Client: This site on Veg protein from Bacillota mixes oily side chains with polar and charged ones, mostly on helices. How can an antibody Fv cover the former while paying for the water it strips from the latter?

The target is: MLAATNALLQIRRSLETHVGQQIRLRAHRGRRKTLEKVGVLENTYPSIFVVRIDEPNYNQRLSFSYADVLTETVELTLMQKARESKTKNLA

The starting design is: VH: QVQLVQSGAEVKKPGSSVKVSCKASGGTFRISTTSWVRQAPGQGLEYLGYILSILSYSNYNEKFKGRVTITADKSTSTAYMELSSLRSEDTAVYYCARTDFALDPGVEEEYVWGQGTMVTVSS VL: DVVMTQSPLSLPVTLGQPASISCRSSQSLVYDDGNNYLNWFQQRPGQSPRRLIYKASNRASGVPDRFSGSGSGTDFTLKISRVEAEDVGVYYCMQTFGALHTFGQGTKLEIK

Structure prediction before any mutation:
């Protein structure tokens, strides 16, 4: 059994600050298939996070553990977010 | 054992920037978190922020919002902290610290500090 | 932010006597695994900090057994059973429950 660590906690906390943003994920889905999708980080929970993938005519929700990120069972790329601090300084 | 070696001391003028490096040897950089902490003369420890290597994600103490940037170069196992718009109150020793993830039960996670980098901001 | 409050801030101790340092957090540091993510660090004069205790009560490798940590939730204690001259320095508690870590103010231990 994988014990919780500071790394898992930091992954969770880091993802919490990106709820509502787009992410790219790459994950194995049984039978050695690789899923590559762009979705929205919909929410985070103590042990898992949820990604919503919007397809034409269809929405899908996937859940992963934070350990899945650490072991690269799922690989995440956090997408570009709005430039808030630079715009404020310019104004 | 993980060892962290930081770049040398710097003297800077107010309004300029400083970039401190932290090179790691040993351990596994991919699954590590590199933290940056400073200590002004005669003062306590103050956390600046971190980079989580597996996400290439940095987060910062709001006190330093907009002035601090933390990055990493996986090919050289080196983390960087850049502090801009320097003020005299930024004079401090800047430390990097690193936590490596331990997978085995009973194996202690390491929390290792660099030697510190003195940054002096004076006119 | 999780606020960490240490007491006392100054701790003069006679050689060979016990010492005790308190740390209180503004919120619980208990993670879902039942562990308390509270660390104790020692900083000797002119040196980088070193970790003494992790997860509230576990002694880090190479730390003498006269150091012990206890507590849970929001209240934590570092004890030194018999203070030695080499124990002079500043002691910090630090939480790693949150993504951004925070330190107590530090406790300066001196031999009187």

Consultant: We can compare each candidate with the template, meaning the best design so far. All structures and shifts in binding here are computed predictions, and none is an experimental observation. Numbering is sequential along each chain, and antibody residues are marked heavy or light.

Client: What does heavy Y57I+E109D do, in CDR-H2 and CDR-H3?

Consultant: It outperforms the start in silico and becomes the template. Heavy Ile57 keeps the tyrosine's contacts with target His18 and Leu78, while the shorter heavy Asp109 retains a hydrogen bond to target Asn6 and now nestles against it. The pose also shifts, and neither change can take the credit alone.

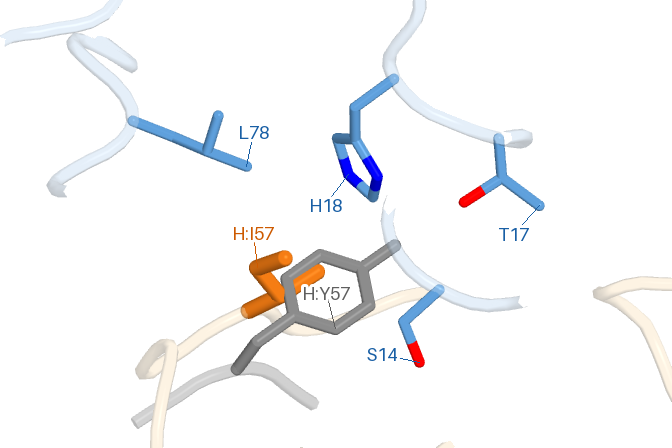
Heavy Y57I is shown near target Ser14, Thr17, His18 and Leu78, with the old side chain gray, the new one orange and the target's residues blue. Each close-up shows one of several predicted models, with close polar atoms joined by dashes; the text counts only contacts that most of the models share.

Client: What about heavy I57L?

Consultant: It ties with the template in silico, so isoleucine stays. Leucine reaches target His18 and Leu78 too, and adds Ser14, suggesting that the exact branching matters little.

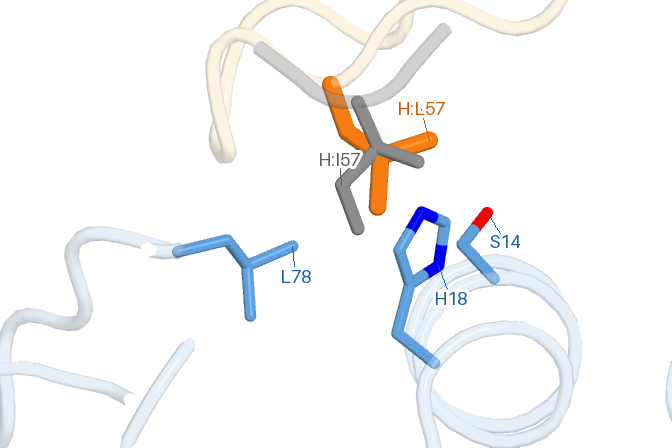
Heavy I57L is shown with target Ser14, His18 and Leu78.

Client: And light Y31A, in CDR-L1?

Consultant: This candidate outperforms the template in silico and replaces it. The tyrosine hydrogen-bonds to target Arg12 and Glu16, whereas alanine only grazes Leu9. However, the pose shifts, bringing light Asp33 against target Thr5 and light Tyr37 against target Asn6. Removing the ring may let the loop settle more comfortably.

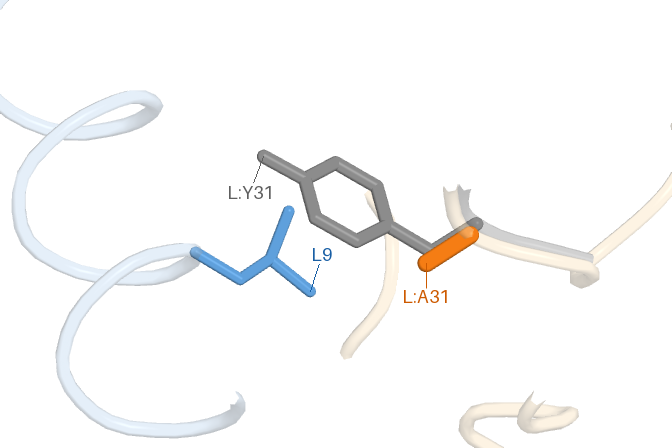
Light Y31A is shown near target Leu9, with the old binder laid onto the new pose.

Client: How does heavy F101Y + light D32Y fare?

Consultant: The pair comes out level in silico and is not kept. In CDR-H3, heavy Tyr101 covers target Asn6, Ala7 and Gln10 as phenylalanine does. Light Tyr32 gives up a salt bridge to target Arg12, a loss that new hydrogen bonds elsewhere may offset.

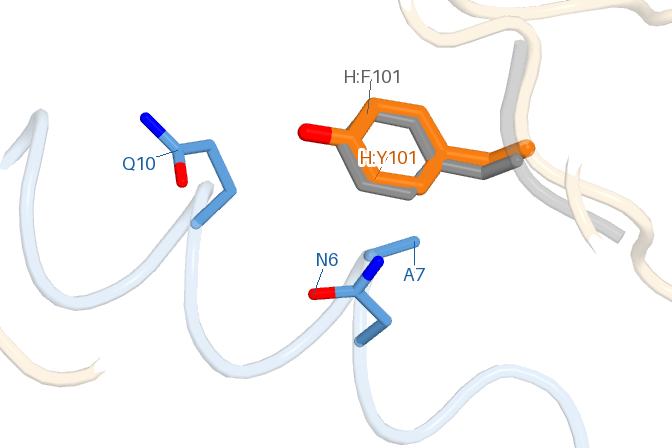
Heavy F101Y appears with target Asn6, Ala7 and Gln10.

Client: What happens with heavy L55H+S58Y, both in CDR-H2?

Consultant: Together they underperform in silico. Heavy Leu55 rests among target Leu15, Val69 and Leu76; histidine hydrogen-bonds to the backbone there but loses Leu15. Heavy Tyr58 reaches target Leu78, and the pose moves. A polar ring may suit this oily patch poorly, though either change could be responsible.

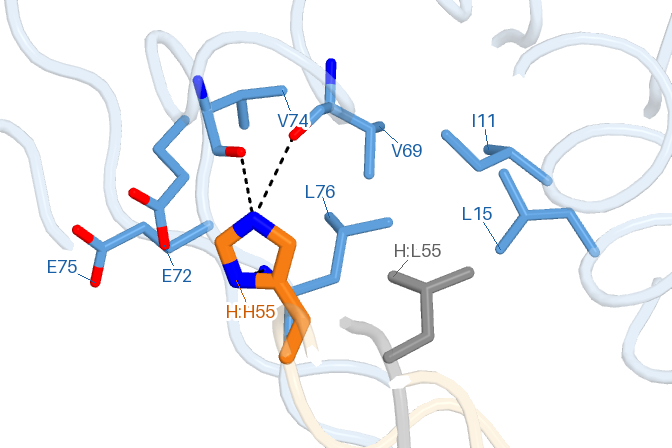
Heavy L55H is drawn among target residues including Leu15, Val69, Glu72 and Leu76.

Client: And heavy I31N, in CDR-H1?

Consultant: In silico it outperforms the template, so it is carried forward. Isoleucine leans on target Leu70, which asparagine hardly reaches, but neighboring heavy Arg30 gains hydrogen bonds to the backbone of target Val69 and Leu70. Those bonds plausibly outweigh the lost nonpolar contact.

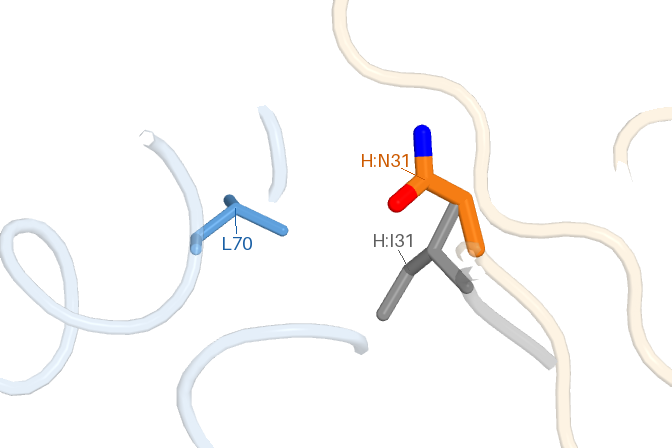
Heavy I31N is shown beside target Leu70.

Client: What does heavy T99A do in CDR-H3?

Consultant: It underperforms in silico. Threonine only brushes target Asn6, alanine makes no lasting contact, and heavy Pro105 leaves target Ala3. These small differences do not clearly explain the result.

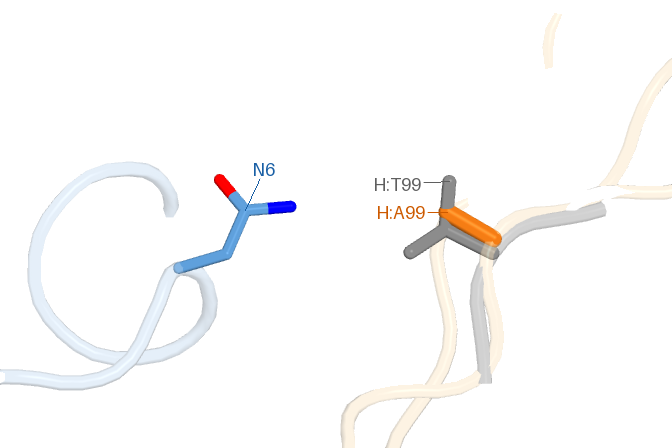
Heavy T99A appears near target Asn6.

Client: How about heavy L55Y+I57N?

Consultant: That pair underperforms the template in silico. Both new side chains hydrogen-bond to target Ser14, and heavy Asn57 also bonds to target His18, but heavy Tyr55 lacks leucine's contact with target Val69. Polar groups must shed water to make such bonds, so they may bring no net gain.

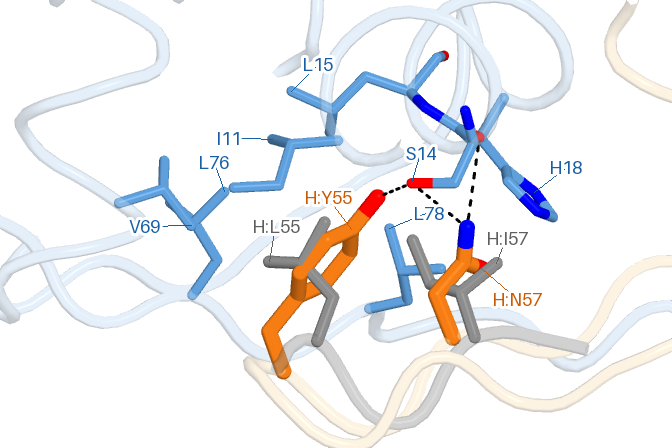
Heavy L55Y+I57N is drawn with target residues including Ser14, Leu15, His18, Val69 and Leu78.

Client: And heavy L52F, in CDR-H2?

Consultant: Phenylalanine underperforms leucine in silico. It keeps the contact with target Ile11 and spreads onto Gln10, which loses its hydrogen bonds to light Thr96 and light His101. The ring probably disturbs that polar network.

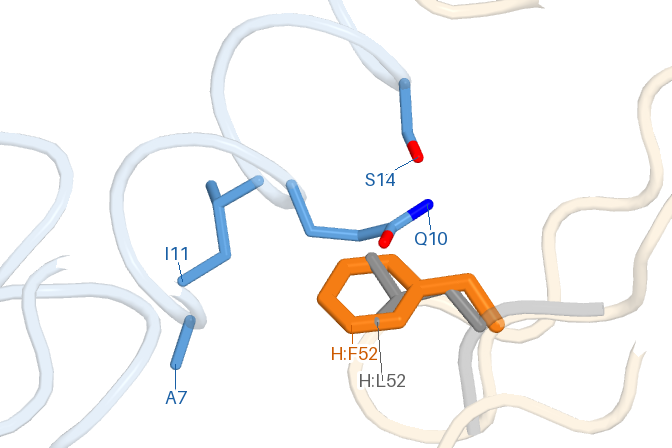
Heavy L52F is shown with target Ala7, Gln10, Ile11 and Ser14.

Client: What comes of heavy I57V?

Consultant: There is no clear difference in silico, and the template stands. Valine retains target Ser14 and Leu78 and adds His18, so a smaller aliphatic group seems sufficient.

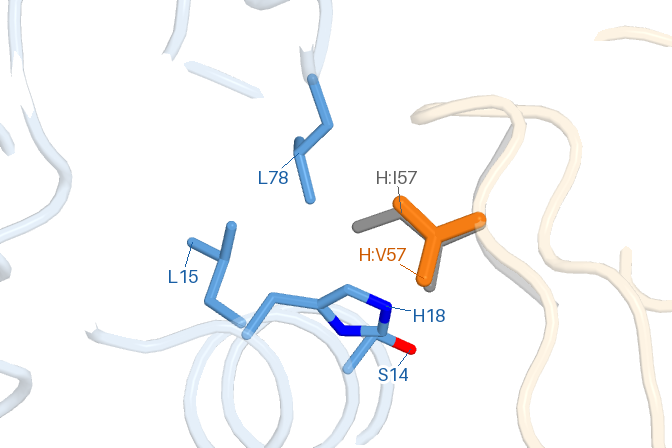
Heavy I57V appears with target Ser14, Leu15, His18 and Leu78.

Client: And heavy L55W?

Consultant: It underperforms by a wide margin in silico. Tryptophan keeps leucine's partners and adds target Ile11, but heavy Tyr50 loses its hydrogen bond to target Ser14 and heavy Pro105 leaves target Ala3. The bulky ring may prevent the surrounding loops from seating properly.

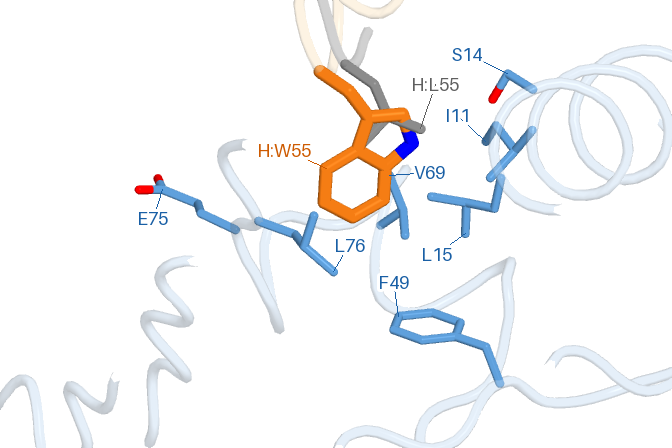
Heavy L55W is drawn among target residues including Ile11, Leu15, Val69 and Leu76.

Client: How does heavy I57Q + light D33T compare?

Consultant: In silico, this candidate underperforms. Heavy Gln57 stays against target Leu78 and hydrogen-bonds to His18, while light Thr33 loses the aspartate's contact with target Thr5. Heavy Leu55 also slips off target Val69. The cost could come from either chain.

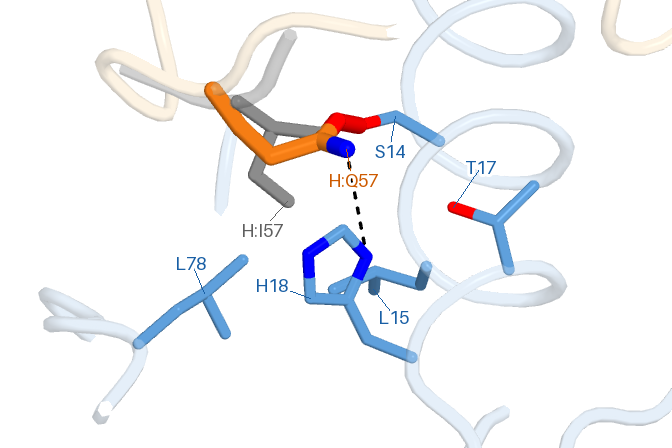
Heavy I57Q is shown with target Ser14, Leu15, Thr17, His18 and Leu78.

Client: What about heavy N59K, in CDR-H2?

Consultant: Lysine underperforms asparagine in silico. Both hydrogen-bond to target Thr17, but lysine also lies against target Ser14, which loses its bond to heavy Tyr50. The longer side chain may intrude on that pairing.

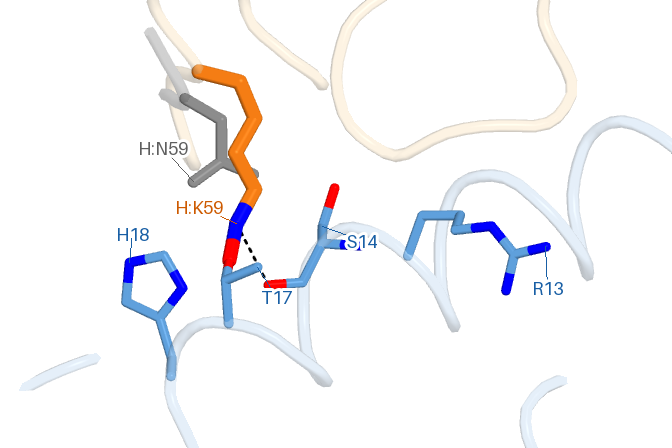
Heavy N59K appears with target Arg13, Ser14, Thr17 and His18.

Client: And heavy R30N+I57T?

Consultant: The combination underperforms in silico. Heavy Asn30 hydrogen-bonds to target Glu72, but lacks arginine's salt bridge there and its bonds to the backbone of target Val69 and Leu70. Heavy Thr57 keeps target Leu78 and bonds to Ser14. Losing arginine's charge and reach is a plausible cause, although it is not isolated.

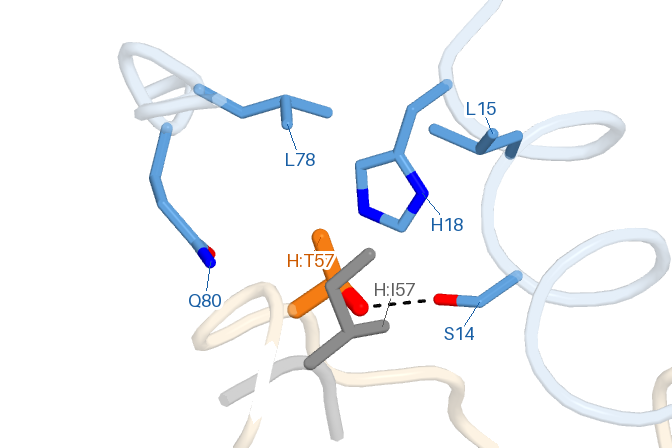
Heavy I57T is drawn with target Ser14, Leu15, His18, Leu78 and Gln80.

Client: What is the effect of heavy D109S?

Consultant: It underperforms severely in silico. Serine loses the hydrogen bond to target Asn6, and heavy Phe101 comes away from target Asn6 and Gln10. The aspartate may therefore hold CDR-H3 in position as well as making its own bond.

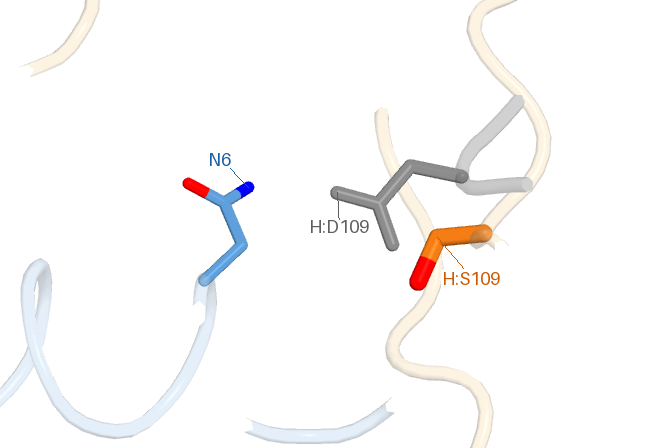
Heavy D109S is shown near target Asn6.

Client: And heavy L52E?

Consultant: In silico, glutamate greatly underperforms leucine. It abandons target Ile11 and only skims Ser14. Heavy Ile54 also loses target Ile11, and heavy Arg30 loses its bonds to the target backbone. A charge is probably costly on this nonpolar spot.

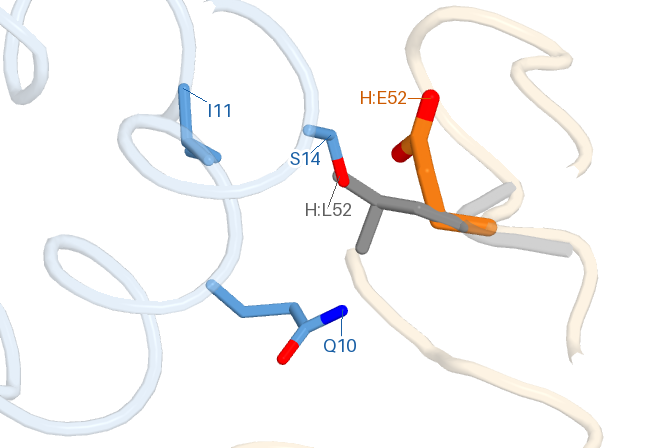
Heavy L52E appears with target Gln10, Ile11 and Ser14.

Client: How does heavy D104N fare, in CDR-H3?

Consultant: It roughly matches the template in silico and is not adopted. Either residue just grazes target Ala3, so the charge here seems unimportant.

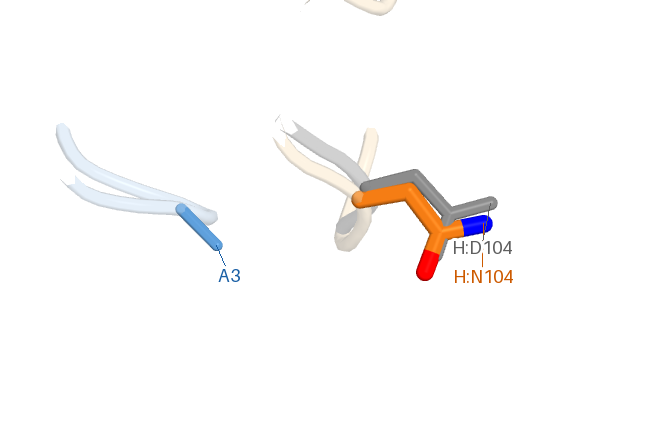
Heavy D104N is drawn near target Ala3.

Client: And light F97W, in CDR-L3?

Consultant: The result in silico is essentially unchanged, so phenylalanine stays. Both residues lie against target Arg13 and hydrogen-bond to it through their backbone. Target Gln10 loses its light-chain bonds here without an evident penalty, so that loss alone may not explain heavy L52F.

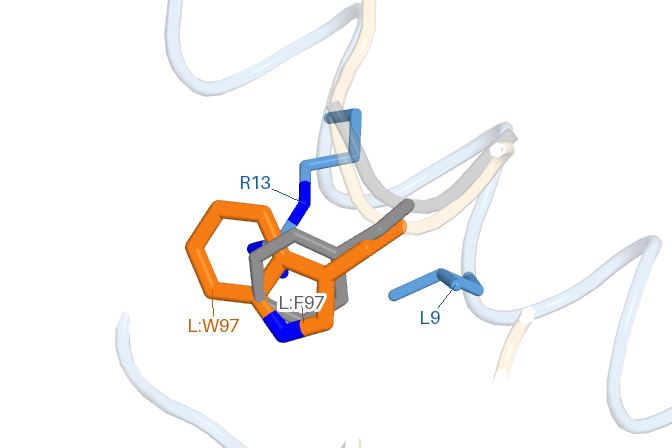
Light F97W is shown with target Leu9 and Arg13.

Client: Which design is best overall?

Consultant: The one carrying heavy I31N+Y57I+E109D and light Y31A. It far outperforms the start in silico, and its interface is predicted with confidence.

Its sequence is: VH: QVQLVQSGAEVKKPGSSVKVSCKASGGTFRNSTTSWVRQAPGQGLEYLGYILSILSISNYNEKFKGRVTITADKSTSTAYMELSSLRSEDTAVYYCARTDFALDPGVEDEYVWGQGTMVTVSS VL: DVVMTQSPLSLPVTLGQPASISCRSSQSLVADDGNNYLNWFQQRPGQSPRRLIYKASNRASGVPDRFSGSGSGTDFTLKISRVEAEDVGVYYCMQTFGALHTFGQGTKLEIK

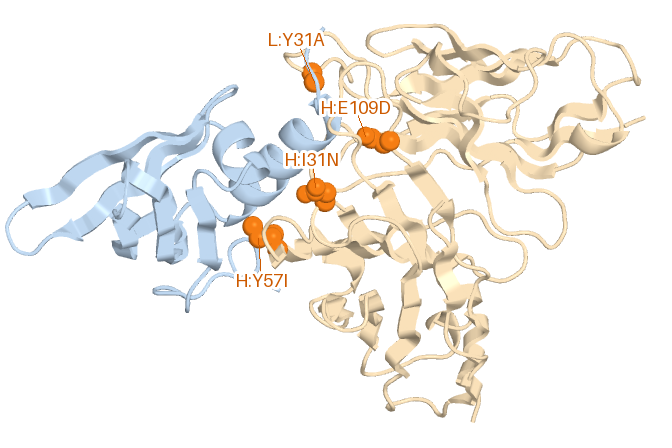
The whole final complex is shown with the target pale blue, the binder pale orange and the side chains that differ from the start as orange spheres.

Client: So what does this target want from a binder?

Consultant: The predictions favor moderately sized aliphatic side chains in CDR-H2: heavy Leu52 on target Ile11, heavy Leu55 among target Leu15, Val69 and Leu76, and isoleucine, leucine or valine at heavy position 57 against target Leu78.

Around that core, they favor well-placed polar partners: heavy Arg30 for target Glu72 and the nearby backbone, heavy Asn59 for target Thr17, and especially heavy Asp109 for target Asn6, with an aromatic ring at heavy position 101 alongside. Heavy Asn31 and light Ala31 are preferred despite making less contact themselves, apparently because their neighbors engage better.

They disfavor a negative charge or a ring at heavy position 52, tryptophan at heavy 55, lysine at heavy 59, alanine at heavy 99 and serine at heavy 109. Polar replacements at heavy 55 and 57 also look unpromising, although that evidence comes only from paired changes. On this oily patch, extra hydrogen bonds are no assurance of stronger predicted binding.